Shaping a nanobody to a surface of helices and strands

An exposed protein surface poses a chemical problem: a binder must cover nonpolar side chains without stranding the charges and backbone groups around them. Here the surface consisted of helices and neighbouring strands on a nitroreductase TM1586 domain-containing protein from Lachnospiraceae. All structures and binding changes were computed, and none was measured at the bench.

Target sequence: MVFSKKIYLSPDIKKDYRKYMRSLKMNKSGFLLYLVVFLEGENSLSLVHNSIFLNNYRKSDALIVGLALGKKAGINLIGNIVEDTYKKRNDFEYYSFFKSEEA

Starting nanobody: QVQLQESGGGLVQAGGSLRLSCAASGRTDGIIGMGWFRQAPGKEREFVATIVWGGGFTYYTDSVKGRFTISRDNAKNTVYLQMNSLKPDDTAVYYCAANTNEPSGFLFRRGYGYWGQGTQVTVSS

Co-folded model of the target and the binder:
């Protein structure tokens, strides 16, 4: 798994970022933690619970672009990404949006 | 698992206004946005407008910009389409749609997994 340098974080995640990063690295699933990701070979954002991600996509080159505590917060991050991408690029090419900040 | 119910269609003279409503019920906790599409006789269903959850970002097809406004009532899982300065070319069945898992699909039919039955809008000259 690869984390974007321009990762979006819900407020509760921002407060304790290291705690939640440790939980992910320890392969510890939680019903509250959601990831916004580009899955390998996908040009589309996905909102996945960390247990689904760790069970199905941990070994992939998936790009993690968001962390949220709760599903509602994850949906909010998607909305922010959509708006920021359109404002910057005048399109909805989210992968390019995140890669342009890292290139 | 999401049911959508449109209302507010009807017959209106050119230059008039209508307000469409769409109420979402069922498992609405996964909705990431809702939109409006329309289909005139003999044509493909086309995108009209979308509103995205989490910030209220809106986007419109070019032919309705400045005339139509999409909005959301957060308390009721209801979206609205305010249609002003209506033209005969706006005549169509208007469909409400909900997107639950396709953040890259907000402008496309395939991004929406749940649809209403449609409401007829007829604009007379």

Numbering runs sequentially along each chain rather than by an antibody scheme. Substitutions always refer to the nanobody, and the partners that its residues touch belong to the target. Each variant was built on, and compared with, the best design so far.

The first variant was Pro103Val/Ser104Val, in the nanobody's CDR3 loop. Pro103 lay against target Leu45 and Ile78 and made a backbone hydrogen bond to Tyr94, while Ser104 only grazed the surface. Predicted affinity hardly moved, so the starting design stayed. The pose shifted and Val103 paired its backbone with Leu45, but nanobody Trp53 left target Ile75, perhaps an even trade.

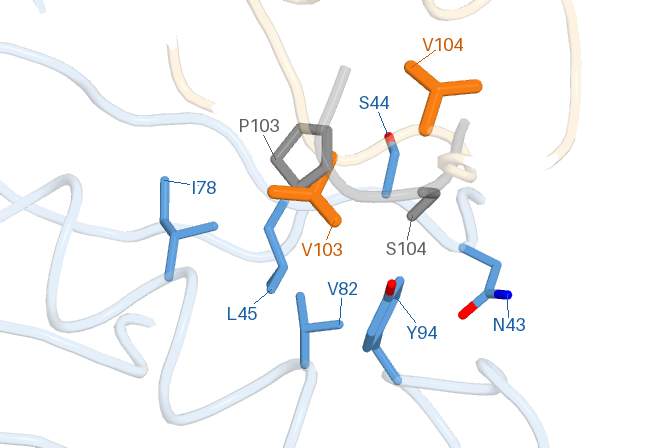
Pro103Val/Ser104Val near target Asn43, Leu45 and Tyr94, with old side chains gray, new ones orange and the target's residues blue. Throughout, dashed lines are the polar contacts of just the one model drawn; the text counts only contacts that most of the models share.

Next came Val52Ile/Asn101Gly/Glu102Thr. Val52, in CDR2, brushed target Gly79 and Val82, and the two CDR3 residues had no stable partners. Predicted affinity was far lower, and the variant was dropped. It could not be placed reliably on the target. Glycine may have loosened CDR3, but no single substitution could be blamed.

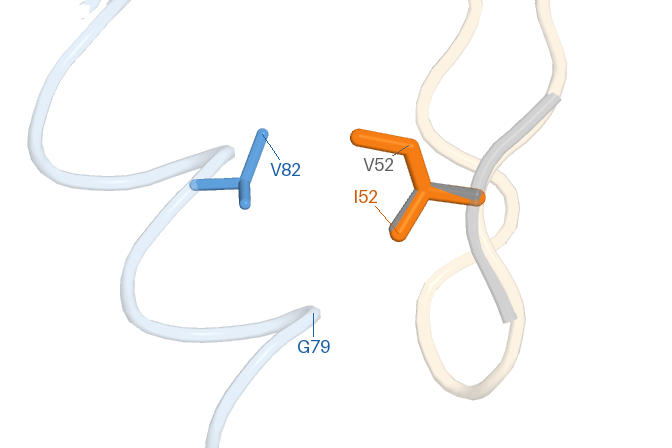
Val52Ile, laid onto the earlier design's pose, beside target Gly79 and Val82.

Glu102Val changed only that unpartnered glutamate. It was expected to help and became the best design so far. Val102 rested on target Ile78 and Tyr94 and formed a backbone hydrogen bond with Leu45, while nanobody Ser104 paired similarly with Asn43. Nanobody Ile32 moved from Ile75 to Ile78. A carboxylate is costly to bury, whereas valine is nonpolar and favors extended backbone, which probably let CDR3 lie along the target's strand.

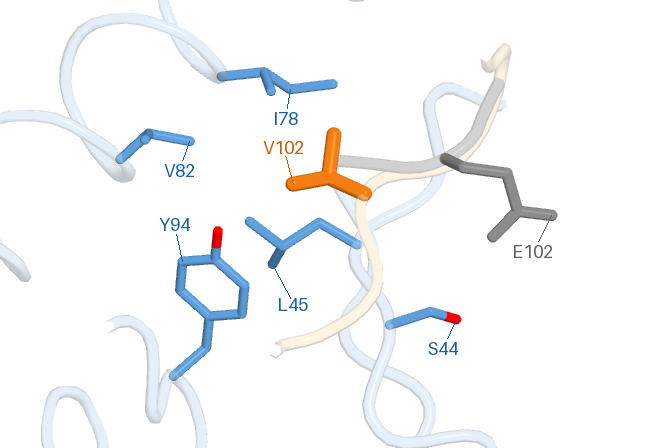
Glu102Val among target Leu45, Ile78 and Tyr94.

In Phe57His/Asn101Met/Val102Tyr, that valine changed along with Asn101, which skimmed target Leu45 and Ser46, and CDR2's Phe57, which covered Val82, Glu83, Tyr86 and Phe92. The set was expected to hurt badly and was discarded. No dependable pose emerged. Tyrosine may have crowded the valine's space, or histidine may have been too polar for its surroundings.

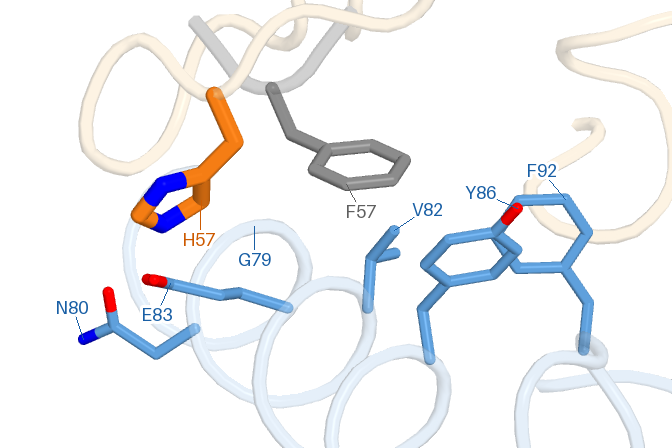
Phe57His with target Val82, Glu83, Tyr86 and Phe92.

Val52Ala/Tyr59Trp altered two CDR2 residues, one lightly touching target Gly79 and Val82, the other leaning on Tyr86 and Phe92. Predicted affinity fell steeply, and neither substitution was kept. With the pose uncertain, there were no trustworthy contacts to explain the loss.

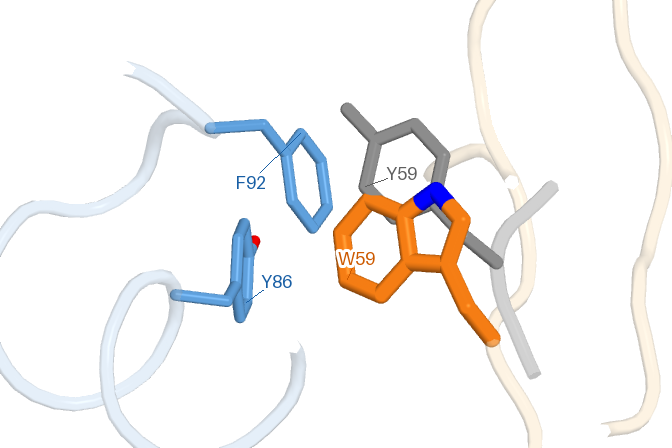
Tyr59Trp beside target Tyr86 and Phe92.

Ile32Val shortened the CDR1 side chain that sat on target Ile78. Predicted affinity was about the same, and isoleucine stayed. Valine only just reached Ile75 and Ile78, but nanobody Trp53 settled back onto Ile75, possibly compensating.

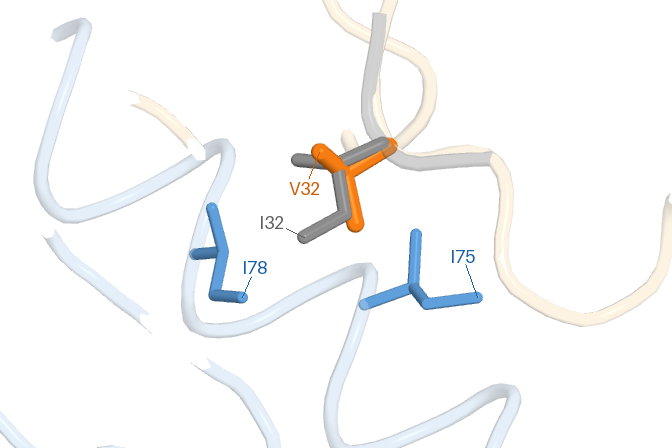
Ile32Val near target Ile75 and Ile78.

Gly105Ser/Phe106Ile replaced a CDR3 glycine without a steady partner and a phenylalanine resting on target Val82. Predicted affinity was higher, and both were carried forward. Ile106 met target Phe92, nanobody Ile32 regained Ile75, and Ser105 found no lasting contact. Isoleucine may have fitted better, or serine may have stiffened the loop; the two were never tested apart.

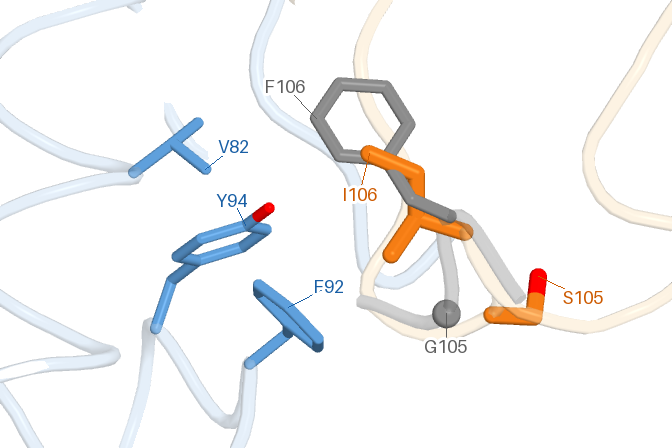
Gly105Ser/Phe106Ile with target Val82, Phe92 and Tyr94.

Ser104Glu replaced a serine that by now hydrogen-bonded to target Asn43, through both backbone and side chain, and to the backbone of Phe92. The substitution was expected to hurt and was not adopted. Glutamate merely brushed Ser44, while nanobody Asn101 lost Ser46 and Val102 lost Ile78. The long, charged side chain apparently could not fit where serine had, and disturbed its neighbours.

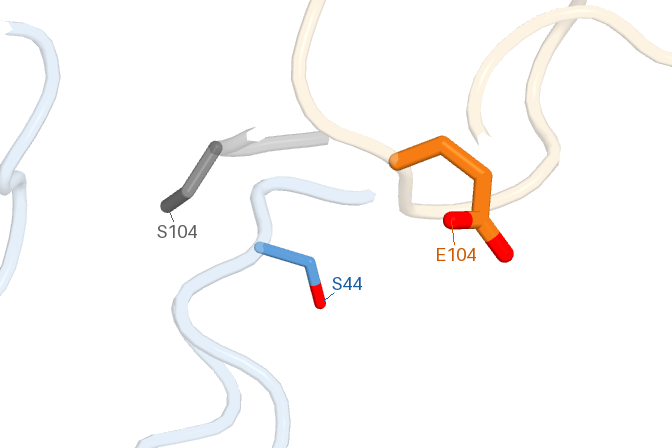
Ser104Glu near target Ser44, with the old binder laid onto the new pose.

Val52Ile/Trp53Leu/Asn101Lys spanned two loops. Val52 lay on target Val82, Trp53 grazed Ile75, and Asn101 rested against Ser44 and Ser46. Predicted affinity rose, making this the best design so far. Ile52 reached Ile78, Gly79 and Val82, Leu53 stayed marginal, and Lys101 formed a salt bridge with Glu42 while keeping Ser46. Nanobody Gly55 and Pro103 gained backbone hydrogen bonds to Asn76 and Tyr94, respectively. Fuller packing and charge pairing plausibly shared the credit. Evidently Ile52, also present in the second variant, was acceptable in this company.

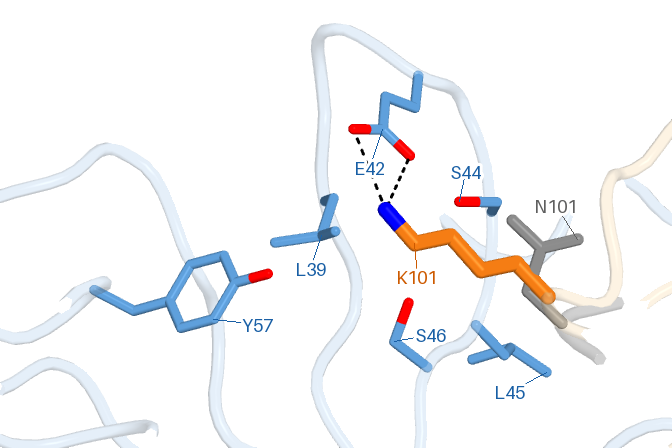
Asn101Lys with target Glu42, Ser44 and Ser46.

Phe57Met/Tyr59Phe/Ile106Val followed. Phe57 contacted target Val82, Glu83 and Phe92, Tyr59 contacted Tyr86, and Ile106 contacted Phe92. Predicted affinity was much lower, so the set was abandoned. Met57 kept Glu83 and reached Tyr86 but left Val82 and Phe92, while Phe59 and Val106 both touched Phe92. Nanobody Gly55, Pro103 and Ser104 each lost a hydrogen bond, suggesting that the repacking unsettled both loops.

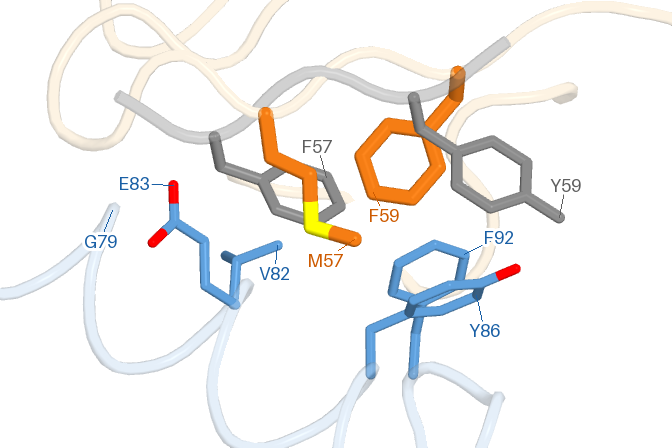
Phe57Met/Tyr59Phe against target Val82, Glu83, Tyr86 and Phe92.

Pro103Ser/Phe108Gly changed the proline bonded to target Tyr94 and a CDR3 phenylalanine with no regular partner. Predicted affinity was essentially unchanged, and the pair was not kept. Nanobody Ile32 and Ile52 lost some packing, but Ser103 preserved the hydrogen bond, presumably because it needed only backbone.

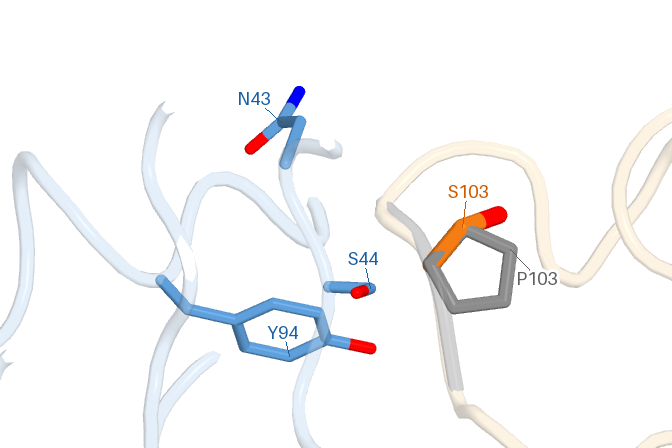
Pro103Ser near target Asn43, Ser44 and Tyr94.

Gly55Thr/Phe57Met/Tyr59Leu changed the glycine bonded to target Asn76 and both CDR2 aromatics over the Val82 to Phe92 patch. It was expected to hurt and was set aside. Thr55 touched Gly79 and Asn80 instead of Asn76, Met57 lay on Val82, Glu83 and Tyr86, and Leu59 on Tyr86 and Phe92. Nanobody Ile52 lost Gly79 and Val82, so threonine's bulk may have lifted the loop, although the missing rings could also have mattered.

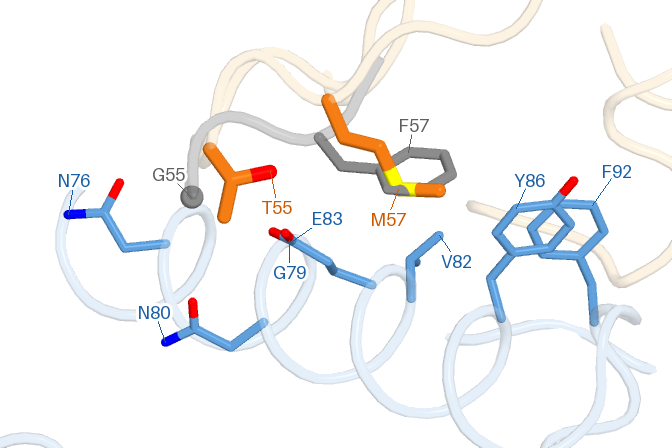
Gly55Thr/Phe57Met with target Asn76, Gly79, Asn80, Val82 and Glu83.

Pro103Ser/Arg109Pro revisited the proline at target Tyr94, together with a CDR3 arginine lacking steady contacts. The pair was expected neither to help nor to hurt, and was left behind. Serine again held the backbone bond and Pro109 found no partner, suggesting that neither original side chain was essential.

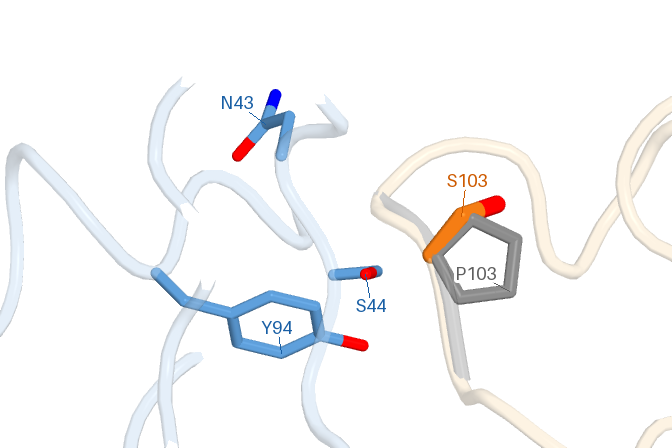
Pro103Ser beside target Asn43, Ser44 and Tyr94.

Ile32Leu/Phe57Pro/Phe108Gly touched all three loops. Ile32 sat on target Ile75 and Ile78, Phe57 on Val82, Glu83 and Phe92, and Phe108 had no consistent contact. Predicted affinity stayed level, and the best design so far stood. Leu32 kept Ile78, Pro57 met Gly79 and Glu83, and nanobody Tyr59 moved onto Val82. A ring as large as phenylalanine's thus seemed dispensable, perhaps because tyrosine covered for it.

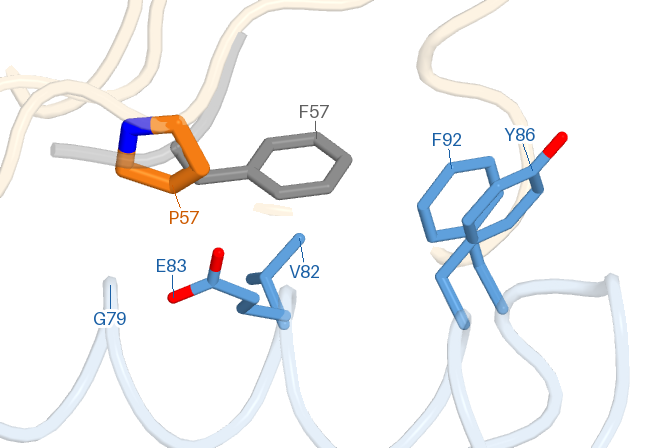
Phe57Pro with target Gly79, Val82, Glu83 and Phe92.

Gly54His/Tyr59Trp enlarged a CDR2 glycine hovering near target Ile75, Asn76 and Gly79, and the tyrosine on Tyr86. There was little difference in predicted affinity, so neither was retained. His54 reached Lys72 and Ile75, possibly offsetting nanobody Gly55's lost bond to Asn76. Trp59 stayed on Tyr86, hinting that the earlier Val52Ala/Tyr59Trp loss arose from the alanine or that different background.

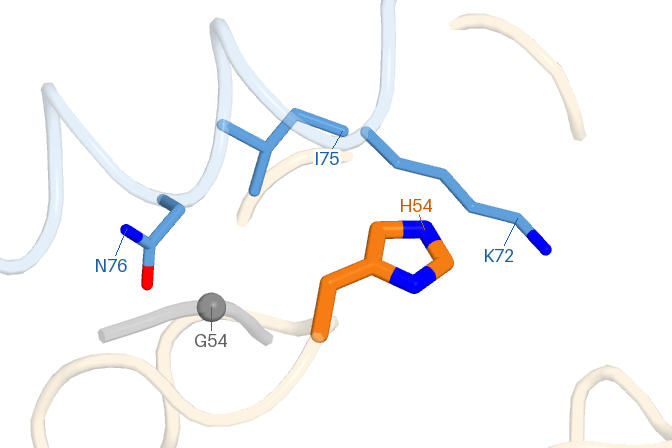
Gly54His near target Lys72, Ile75 and Asn76.

Ile32Lys/Ile106Met replaced the isoleucines on target Ile75 and Ile78 and on Phe92. Predicted affinity was far lower, and the variant was rejected. No credible pose was found. Since valine and leucine had been tolerated at position 32, a charge against nonpolar side chains was a likely cause, though methionine's share remained unknown.

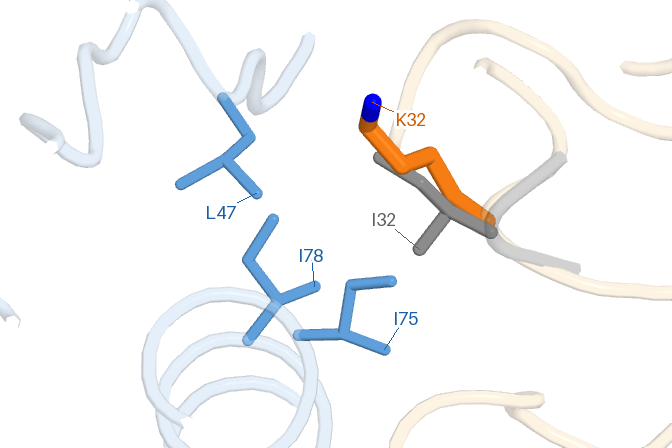
Ile32Lys, laid onto the earlier design's pose, with target Leu47, Ile75 and Ile78.

The best design overall carried Val52Ile/Trp53Leu/Asn101Lys/Glu102Val/Gly105Ser/Phe106Ile. Its predicted affinity was far higher than the starting nanobody's, and its interface was modelled with confidence.

Final nanobody: QVQLQESGGGLVQAGGSLRLSCAASGRTDGIIGMGWFRQAPGKEREFVATIILGGGFTYYTDSVKGRFTISRDNAKNTVYLQMNSLKPDDTAVYYCAANTKVPSSILFRRGYGYWGQGTQVTVSS

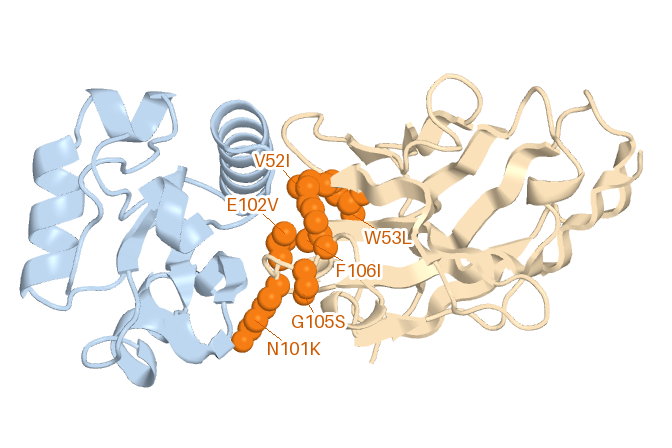
The whole final complex, with the target pale blue, the nanobody pale orange and side chains that differ from the start as orange spheres.

The predictions favored a nonpolar centre with polar anchors around it. On the nanobody, that meant aliphatic side chains at 32, 52 and 102 over target Ile75, Ile78 and Val82, an aromatic at 59 on Tyr86, and Phe57, Ile106 and Leu107 around Phe92. Along the target's strand, they favored backbone pairing from Val102 and a small hydrogen-bonding serine at 104. At the rim, nanobody Lys101 paired with target Glu42, and Asp29 with Lys71. Nanobody positions 103, 108 and 109 tolerated the changes tried. The predictions argued against glutamate at 102 or 104 and, less firmly because other substitutions came along, against lysine at 32 or replacing both aromatics at 57 and 59 at once.